Shaping an antibody Fv against the nuclear hormone receptor nhr-6

Target, a sequence from Rhabditida identified as nhr-6 by orthology: MFNDRITSGPSGLQSTTASSDPFGEDKLCAVCSDRAVCQHYGARTCEGCKGFFKRTVQKKAQYVCTGNKNCTIDKRFRSRCQYCRFQKCIAVGMVKEGKL

Starting antibody: VH: QVQLLESGGGLVQPGRSLRLSCAASGFTLNDYSMHWVRQPPGKGLEWVSGSGKRGRNTVYADSVKGRFTISRDSAKNSLHLQMNSLRVEDTALYYCAKRSRRIDSSGAAVYVLSIWGQGTMVTVSS VL: AIRMTQSPSSLSASVGDRVTITCRASQSVYDNLNWYQQKPGKAPNLLIYAADNLESGVPSRFSGSGSGTDFTLTISSLQPEDFATYYCQQDLKVPWTFGGGTKVEIK

Predicted structure:
């Protein structure tokens, strides 16, 4: 998967594909350490954790941790424990826009 | 102690070449992106070129593309800028700068130009 | 390239004044905006990174705000050592670009 380098092309690269930092110093999601270029809901998060937080709040989803409520959340394993992923969203300060 | 020291500036005629050096101490150059930023006398800052971690990717401002080449010497822990076909408008103080990791208020990693050398002056004049 | 426009280009203020400097990007840079201070004969020093994060060792009278296209640097109580030129810089897209600078003079 990482066997060949894809150098930056001309300015015609799509922003989604070229959202990565050309110097290898990507800004990272506070929840899962995936690439994150801006804040969502008050914390620097990737699009995946943005969407996860949004869906969880909208659906009032309830999750159960099958471990000890301290699962490691990273890009590869963030979907393995939705309870701990959401707790980490809260811990890093994500909030739904409110009247406050 | 992290430091950057530029050298190799001078007075040259238009069309000639210069090679700038930036000696890094207190950190391993190849672990970070490294950049050249210039400032014409009495004017603002202009990013010139950047070299990705381990020299993997290089990017240039349009004004210098095709004339300047950024490079690294890993053995000497140094960054270089080969400047060919120099023009009067290339006259500036040239800074070497290091990008560093920081943690924002949400605990996320971000990167920013935090360490700068004092610069080396390049004057292009006939 | 993303143009960065600073305002004002210069200002004079008294010690103790609240000073506000603005930076406008020609397109959204989200929070990818840094502020630097430069004193005569010296290299730029990082003040603020990612719009509103204060660099370690920078006095708390400095603060940054904004997102998208409009950003501000505020000095809550101007001190004599704050006499300098201030630059904003976007690092969302290469080529990275700086504002034209704001020179702050003490009356």
């Amino acid at each position: 998967m990482f066997n060949d380098r894809i150098t930056s092309g001309p300015s015609g690269l799509q922003s989604t594909t070229a959202s990565s930092d050309p110097f290898g110093e990507d800004k990272l999601c506070a929840v899962c350490s995936d690439r994150a270029v801006c804040q969502h809901y008050g914390a620097r998060t990737c699009e995946g954790c943005k969407g996860f937080f949004k869906r969880t709040v909208q659906k009032k989803a309830q999750y159960v941790c099958t471990g000890n409520k301290n699962c490691t959340i990273d890009k590869r394993f963030r979907s393995r424990c939705q309870y701990c992923r959401f707790q980490k969203c809260i811990a890093v300060g994500m909030v739904k826009e409110g009247k406050l | 102690q992290v430091q950057l020291l530029e050298s190799g500036g001078g007075l040259v005629q238009p069309g000639r070449s210069l090679r700038l050096s930036c000696a890094a101490s207190g950190f391993t150059l190849n672990d970070y992106s490294m950049h050249w930023v210039r400032q014409p006398p009495g004017k603002g800052l202009e990013w010139v070129s950047g070299s990705g971690k381990r020299g993997r990717n290089t990017v240039y401002a349009d004004s210098v593309k095709g004339r300047f080449t950024i490079s690294r010497d890993s053995a000497k822990n140094s960054l270089h800028l080969q400047m060919n076909s120099l023009r009067v408008e290339d006259t500036a103080l040239y800074y070497c700068a290091k990008r560093s990791r920081r943690i924002d208020s949400s605990g996320a990693a971000v990167y920013v130009l935090s360490i700068w050398g004092q610069g080396t002056m390049v004057t292009v004049s006939s | 390239a993303i143009r960065m426009t600073q305002s004002p280009s210069s200002l004079s203020a008294s010690v103790g004044d609240r000073v506000t400097i603005t930076c406008r990007a020609s397109q959204s840079v989200y929070d990818n905006l840094n502020w630097y201070q430069q004193k005569p004969g010296k290299a730029p020093n990082l003040l603020i990174y990612a719009a509103d994060n204060l660099e370690s060792g920078v006095p708390s009278r400095f603060s940054g705000s904004g997102s998208g296209t409009d950003f501000t640097l505020t000095i809550s109580s101007l001190q004599p050592e704050d006499f300098a030129t201030y630059y904003c810089q976007q690092d969302l897209k290469v080529p990275w670009t700086f504002g034209g600078g704001t020179k702050v003079e003490i009356k």

The site lies mostly in target loops: the stretch from D21 to L28, then A30, V37 to Q39, A43 and R44, with V92 in a helix. Antibody residues are marked VH or VL, and unmarked residues belong to the target. Numbering is sequential along each chain.

All structures and binding changes here are computed, and none is confirmed by measurement. Each variant is made from and compared with the reference, meaning the best design so far.

Q: Do VH S33K and VH S106W together make a better or a worse binder?

A: A much worse one, by prediction. In the reference, VH S33 touches F23 and hydrogen bonds to E25, while VH S106 rests against A43 and bonds to the R44 backbone. The variant cannot be placed reliably on the target. Larger side chains may crowd these positions, but either mutation could be responsible.

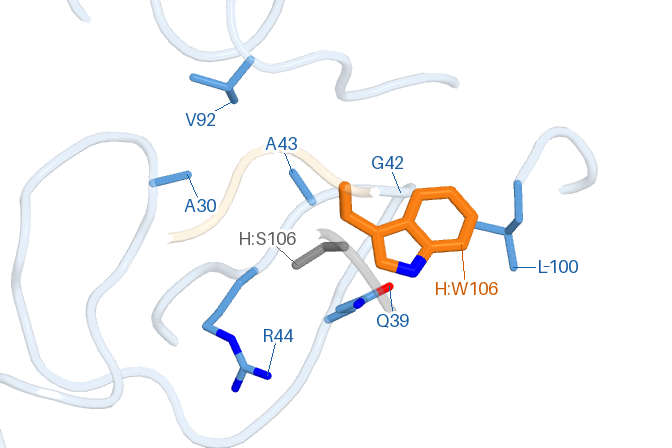
VH S106W near A43, R44 and V92, with the old side chain gray, the new one orange and target residues blue. Throughout, dashed lines are the polar contacts of just the one model drawn; some don't hold up in repeat predictions, and the text doesn't count them.

Q: What happens to binding with VH A109V?

A: Predicted binding increases greatly, and this variant becomes the reference. Both residues pair their CDR-H3 backbone with that of L28 and lie against that leucine. Valine's extra methyl groups probably improve the hydrophobic fit, and its branched shape suits an extended backbone. The gain comes even though VH R99 now sits near the like-charged K27.

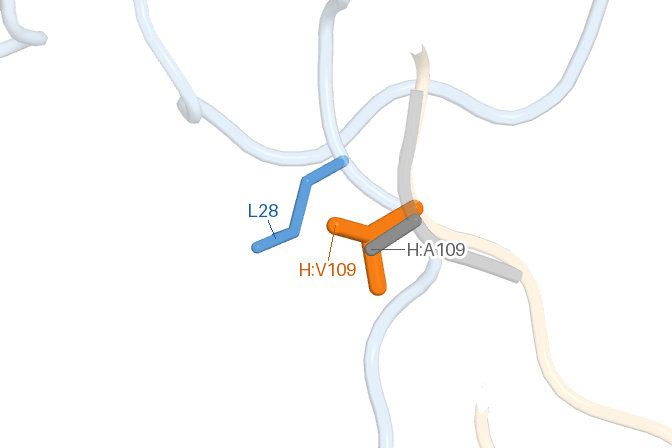
VH A109V beside L28.

Q: Do VH G52A and VH Y111W undermine what the reference does well?

A: No, they are predicted to build on it, and both are carried forward. In CDR-H2, alanine packs against F23, which glycine only grazed. In CDR-H3, tyrosine lay against E25 and D26; tryptophan stays against E25 and hydrogen bonds to the D26 backbone. Either change could supply the gain.

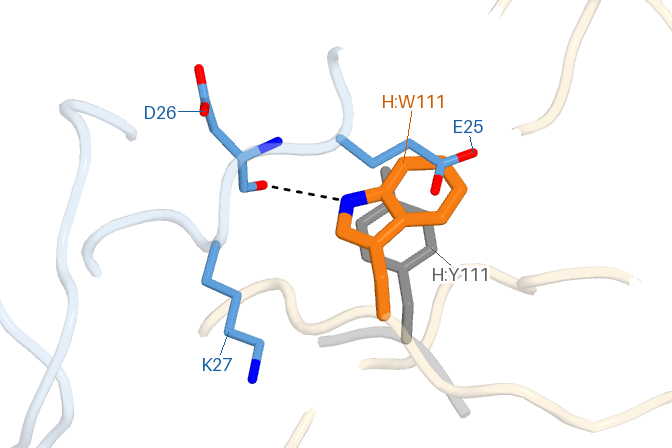
VH Y111W with E25, D26 and K27.

Q: Tighter or looser binding after VL W96Y?

A: Neither, really, in the prediction, so the reference stands. Tyrosine meets F23 from CDR-L3 just as tryptophan does, although VL V94 loses touch with P22. Either aromatic side chain seems an adequate partner for the phenylalanine.

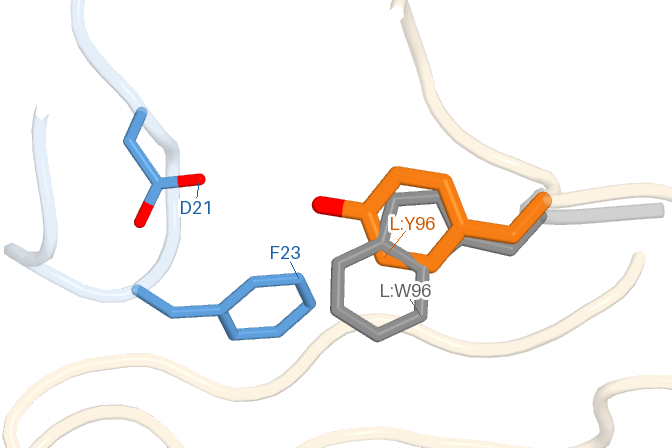
VL W96Y with D21 and F23.

Q: Does VH N57S make this a better or a worse binder?

A: Neither; it is predicted to stay comparable and is not kept. Serine preserves asparagine's hydrogen bond from CDR-H2 to the P22 backbone, which suggests that either small polar residue can do the job.

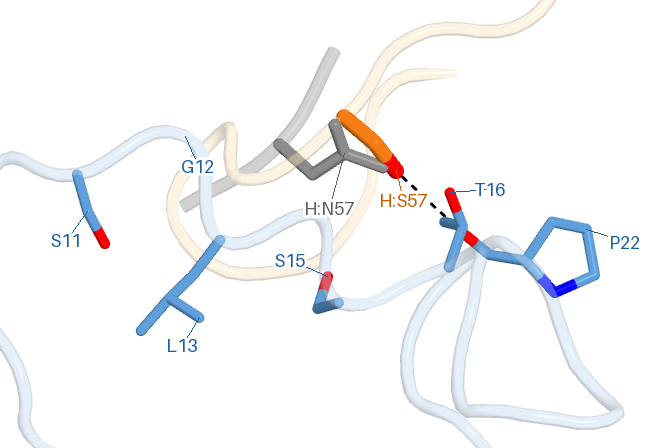
VH N57S with P22 and nearby target residues, including S15 and T16.

Q: Suppose VH S33N and VH V109M go in together. What happens to binding?

A: Predicted binding falls sharply. Asparagine still hydrogen bonds to E25, but trades packing against F23 for a bond to its backbone. Methionine loses both the backbone pairing and the packing with L28. VH K53 also lets go of F23 and E25, and VH R99 of D21. The longer side chains may unseat the target loop, though their effects cannot be separated.

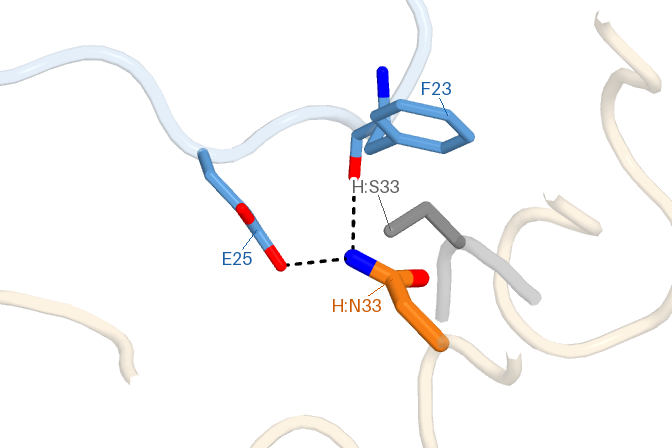
VH S33N with F23 and E25.

Q: Do VH R99H and VH A108L undermine the reference?

A: Yes, severely, according to the prediction. In CDR-H3, VH R99 forms salt bridges with D21 and E25, and VH A108 nestles against A30 and R44. The variant yields no trustworthy bound structure. Histidine, shorter and mostly neutral, is unlikely to replace those bridges, and leucine may be too large for its place.

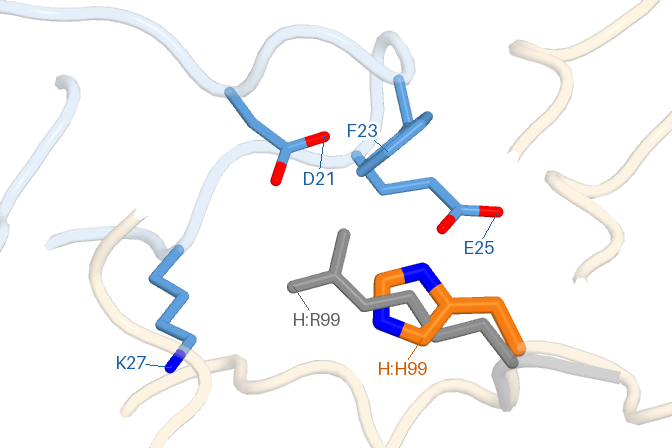
VH R99H laid onto the reference pose, with D21, F23, E25 and K27.

Q: Tighter or looser after VH S33N with VH G50R?

A: Far looser, as modelled, with no dependable placement on the target. VH G50 in CDR-H2 only brushes F23, and arginine would bring bulk and charge beside that nonpolar ring. VH S33N also alters a partner of F23 and E25, so the blame cannot be assigned.

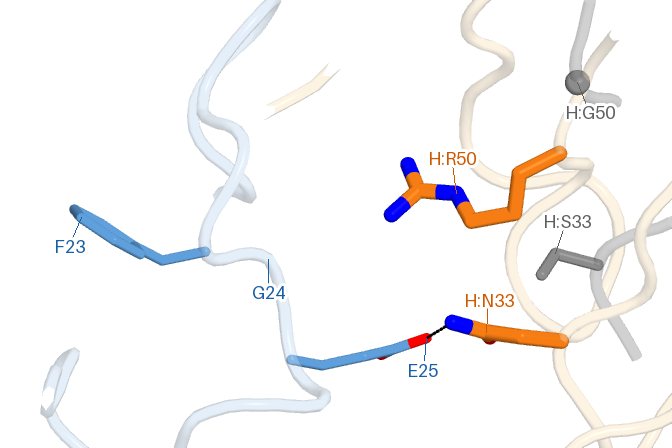
VH S33N and VH G50R with F23, G24 and E25.

Q: Is the binder better or worse with VH R101K and VH R102T?

A: Better, by prediction, and both join the reference. Neither CDR-H3 position makes lasting contact with the target before or after, and VL N32 loses a hydrogen bond to R44. The contacts do not explain the gain. A change in loop shape or the lower positive charge might contribute.

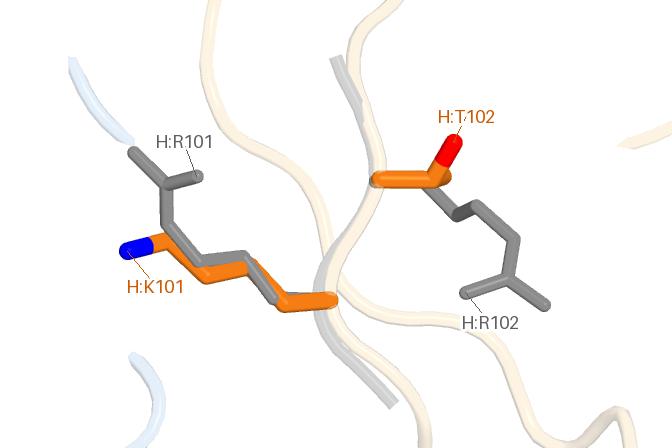
VH R101K and VH R102T, with no target residue close enough to be drawn.

Q: What does introducing VL Y30L do to binding?

A: Computed binding decreases, so tyrosine stays. It lies against C38 from CDR-L1, whereas leucine touches both V37 and C38. Reaching another residue need not mean a better fit, and tyrosine's shape or polar tip may suit this spot better.

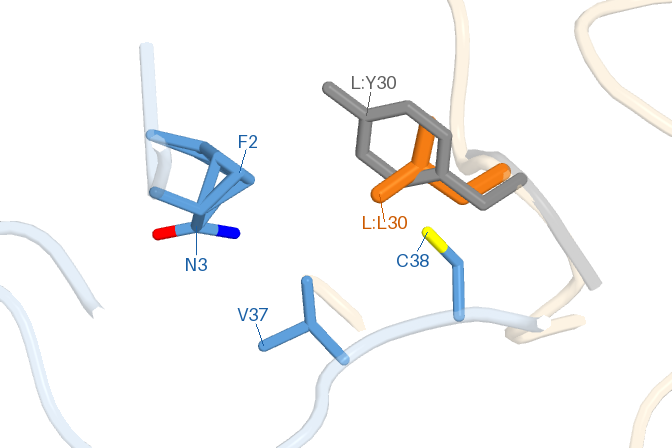
VL Y30L with F2, N3, V37 and C38.

Q: Do VL D31G and VL A50M undermine what already works?

A: Yes, the predicted loss is large. Glycine removes the salt bridge from CDR-L1 to R44. Methionine in CDR-L2 reaches K27, where alanine merely skirted R44. Elsewhere, VH V59 gains contact with P22, and VH K53 loses its backbone bond to F23. The missing negative charge is a plausible cause, though it is not tested alone.

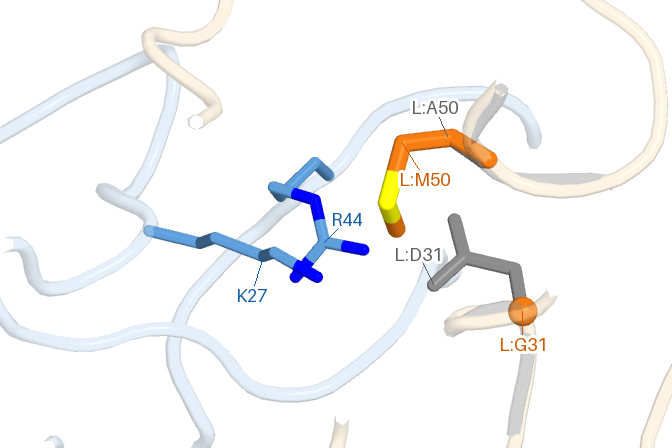
VL D31G and VL A50M with K27 and R44, the old binder laid onto the new pose.

Q: Tighter or looser with VL A50D?

A: Predicted binding is about the same, and the reference is unchanged. The new aspartate forms salt bridges with K27 and R44, but VL D31 gives up R44 and turns to Q39. The backbone bond from VH K53 to F23 also goes. The added acid seems largely to exchange one set of interactions for another.

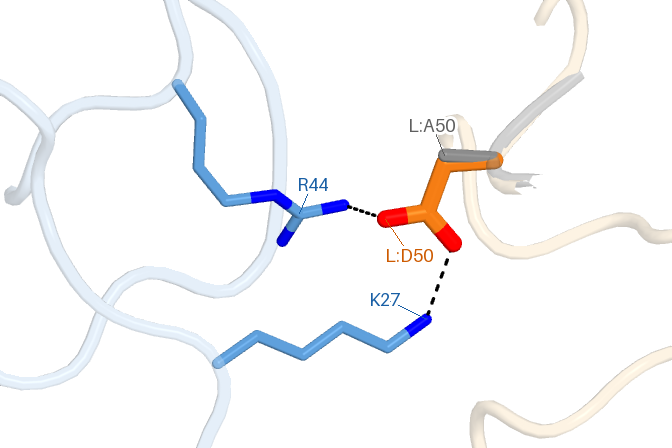
VL A50D with K27 and R44.

Q: Does VH G50F give a better or a worse binder?

A: A far worse one is predicted. Glycine lies at the edge of F23, yet putting a ring there leaves no credible bound arrangement. Together with the earlier arginine variant, this suggests that the position has no room for a large side chain, charged or nonpolar.

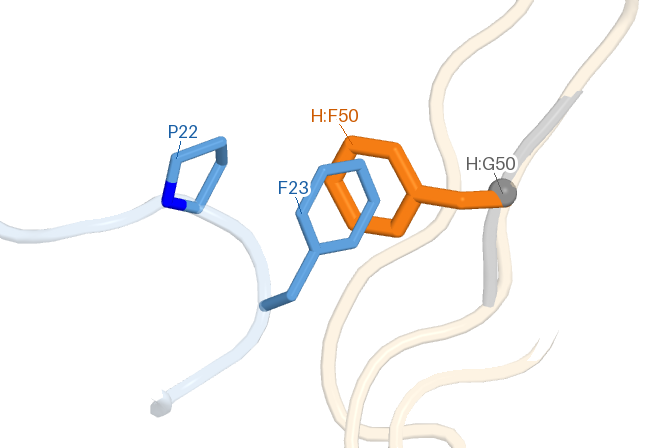
VH G50F laid onto the reference pose, with P22 and F23.

Q: What happens to binding when VH R99Q comes with VL L92A?

A: It is expected to drop steeply, and the bound structure becomes uncertain. Neutral glutamine cannot form arginine's salt bridges with D21 and E25. VL L92 in CDR-L3 hardly reaches V37, so the arginine is the likelier loss, although the leucine could be supporting its own loop.

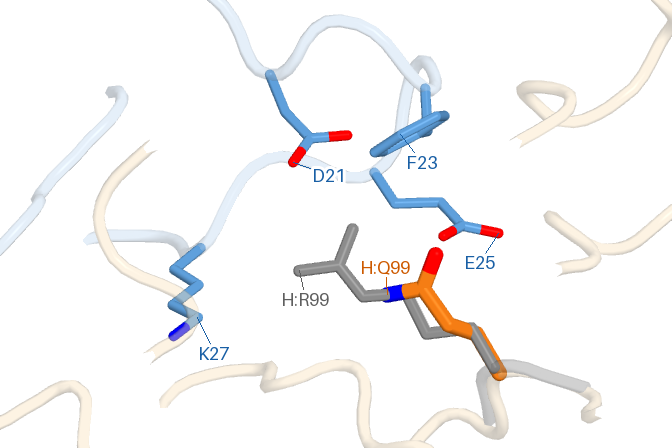
VH R99Q laid onto the reference pose, with D21, F23, E25 and K27.

Q: Does VH A108V undermine the reference's fit?

A: Yes, badly, in the prediction. Alanine sits against A30 and R44, and with valine no convincing complex emerges. The space probably admits little more than a methyl group. The same substitution helps at neighbouring VH position 109, which shows how local the tolerance for size can be.

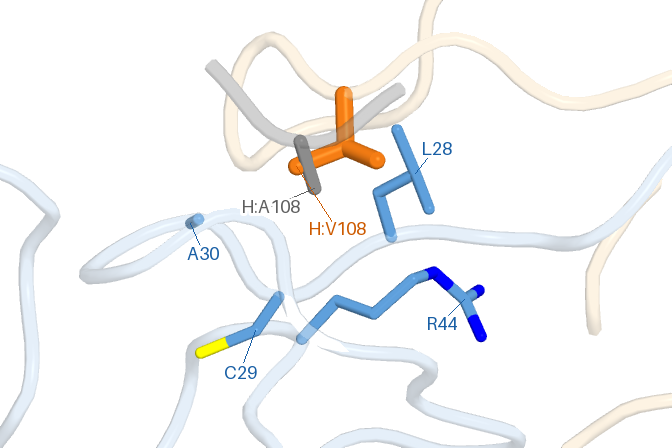
VH A108V with L28, C29, A30 and R44.

Q: Tighter or looser after VH S106N and VL D31Y?

A: Looser, as computed. Asparagine stays against A43 but bonds to the backbone of V92 instead of R44. Tyrosine rests on Q39 and forfeits aspartate's salt bridge to R44, and VH D104 loses its bridge too. VL N32 gains a hydrogen bond to R44, which apparently does not make up for that arginine's lost partners.

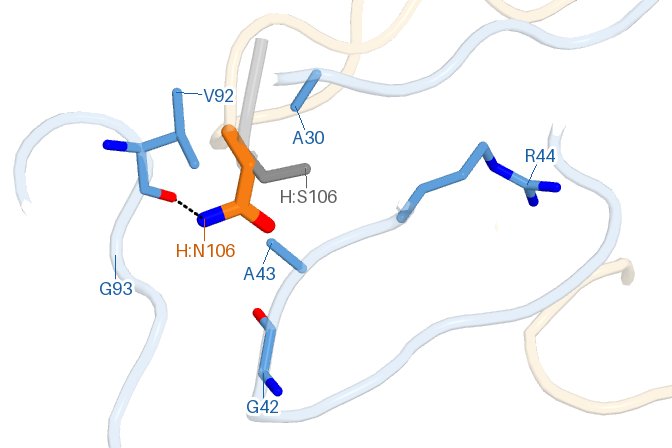
VH S106N with A43, R44 and V92.

Q: Do VH W111F and VL Y30W make a better or a worse binder?

A: A worse one, by prediction, and neither is kept. In the reference, VH W111 hydrogen bonds to the backbone of E25 and D26; phenylalanine, which lacks the ring NH, only leans against them. VL W30 touches V37 as well as C38, as the unfavorable leucine did. Either mutation may contribute.

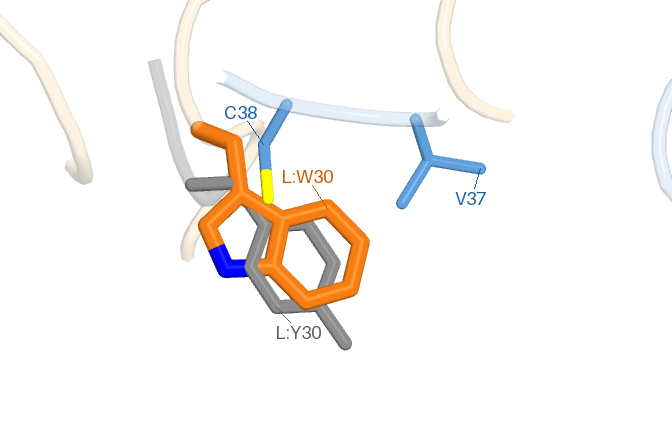
VL Y30W with V37 and C38.

The best design carries VH G52A, R101K, R102T, A109V and Y111W, with VL unchanged. It is predicted to bind far better than the start, and its interface is modelled with confidence.

Final sequence: VH: QVQLLESGGGLVQPGRSLRLSCAASGFTLNDYSMHWVRQPPGKGLEWVSGSAKRGRNTVYADSVKGRFTISRDSAKNSLHLQMNSLRVEDTALYYCAKRSKTIDSSGAVVWVLSIWGQGTMVTVSS VL: AIRMTQSPSSLSASVGDRVTITCRASQSVYDNLNWYQQKPGKAPNLLIYAADNLESGVPSRFSGSGSGTDFTLTISSLQPEDFATYYCQQDLKVPWTFGGGTKVEIK

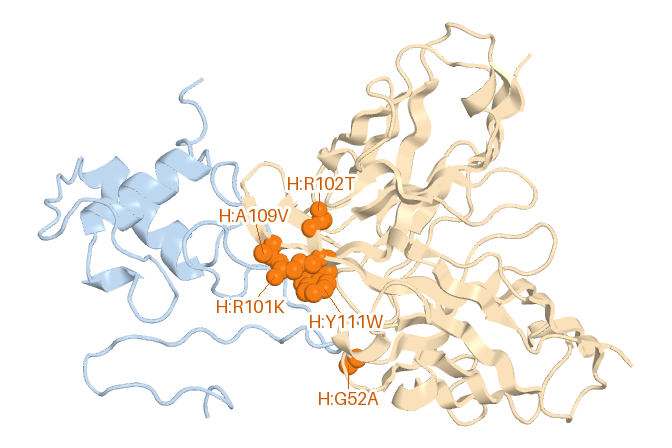
The whole final complex, with the target pale blue, the binder pale orange and side chains that differ from the start as orange spheres.

The predictions favor a binder that surrounds F23 and follows the backbone of its loop. That means an aromatic residue at VL 96, with VH S33, VH H35, VH A52 and VH V59 around the phenylalanine, and asparagine or serine at VH 57 for the P22 backbone. Valine at VH 109, against L28, is the clearest single gain, and tryptophan at VH 111 appears suited to bonding with the E25 and D26 backbone. Tyrosine is preferred at VL 30. Lysine and threonine at VH 101 and 102 help as a pair, without steady contact.

They also favor matched charges: VH R99 for D21 and E25, VL D91 for K27, and VH D104 and VL D31 for R44. They argue against bulk at VH 50 and VH 108. On the weaker evidence of paired mutations, they also disfavor enlarging the serines at VH 33 and VH 106, placing methionine at VH 109, or removing the charge from VH 99 or VL 31.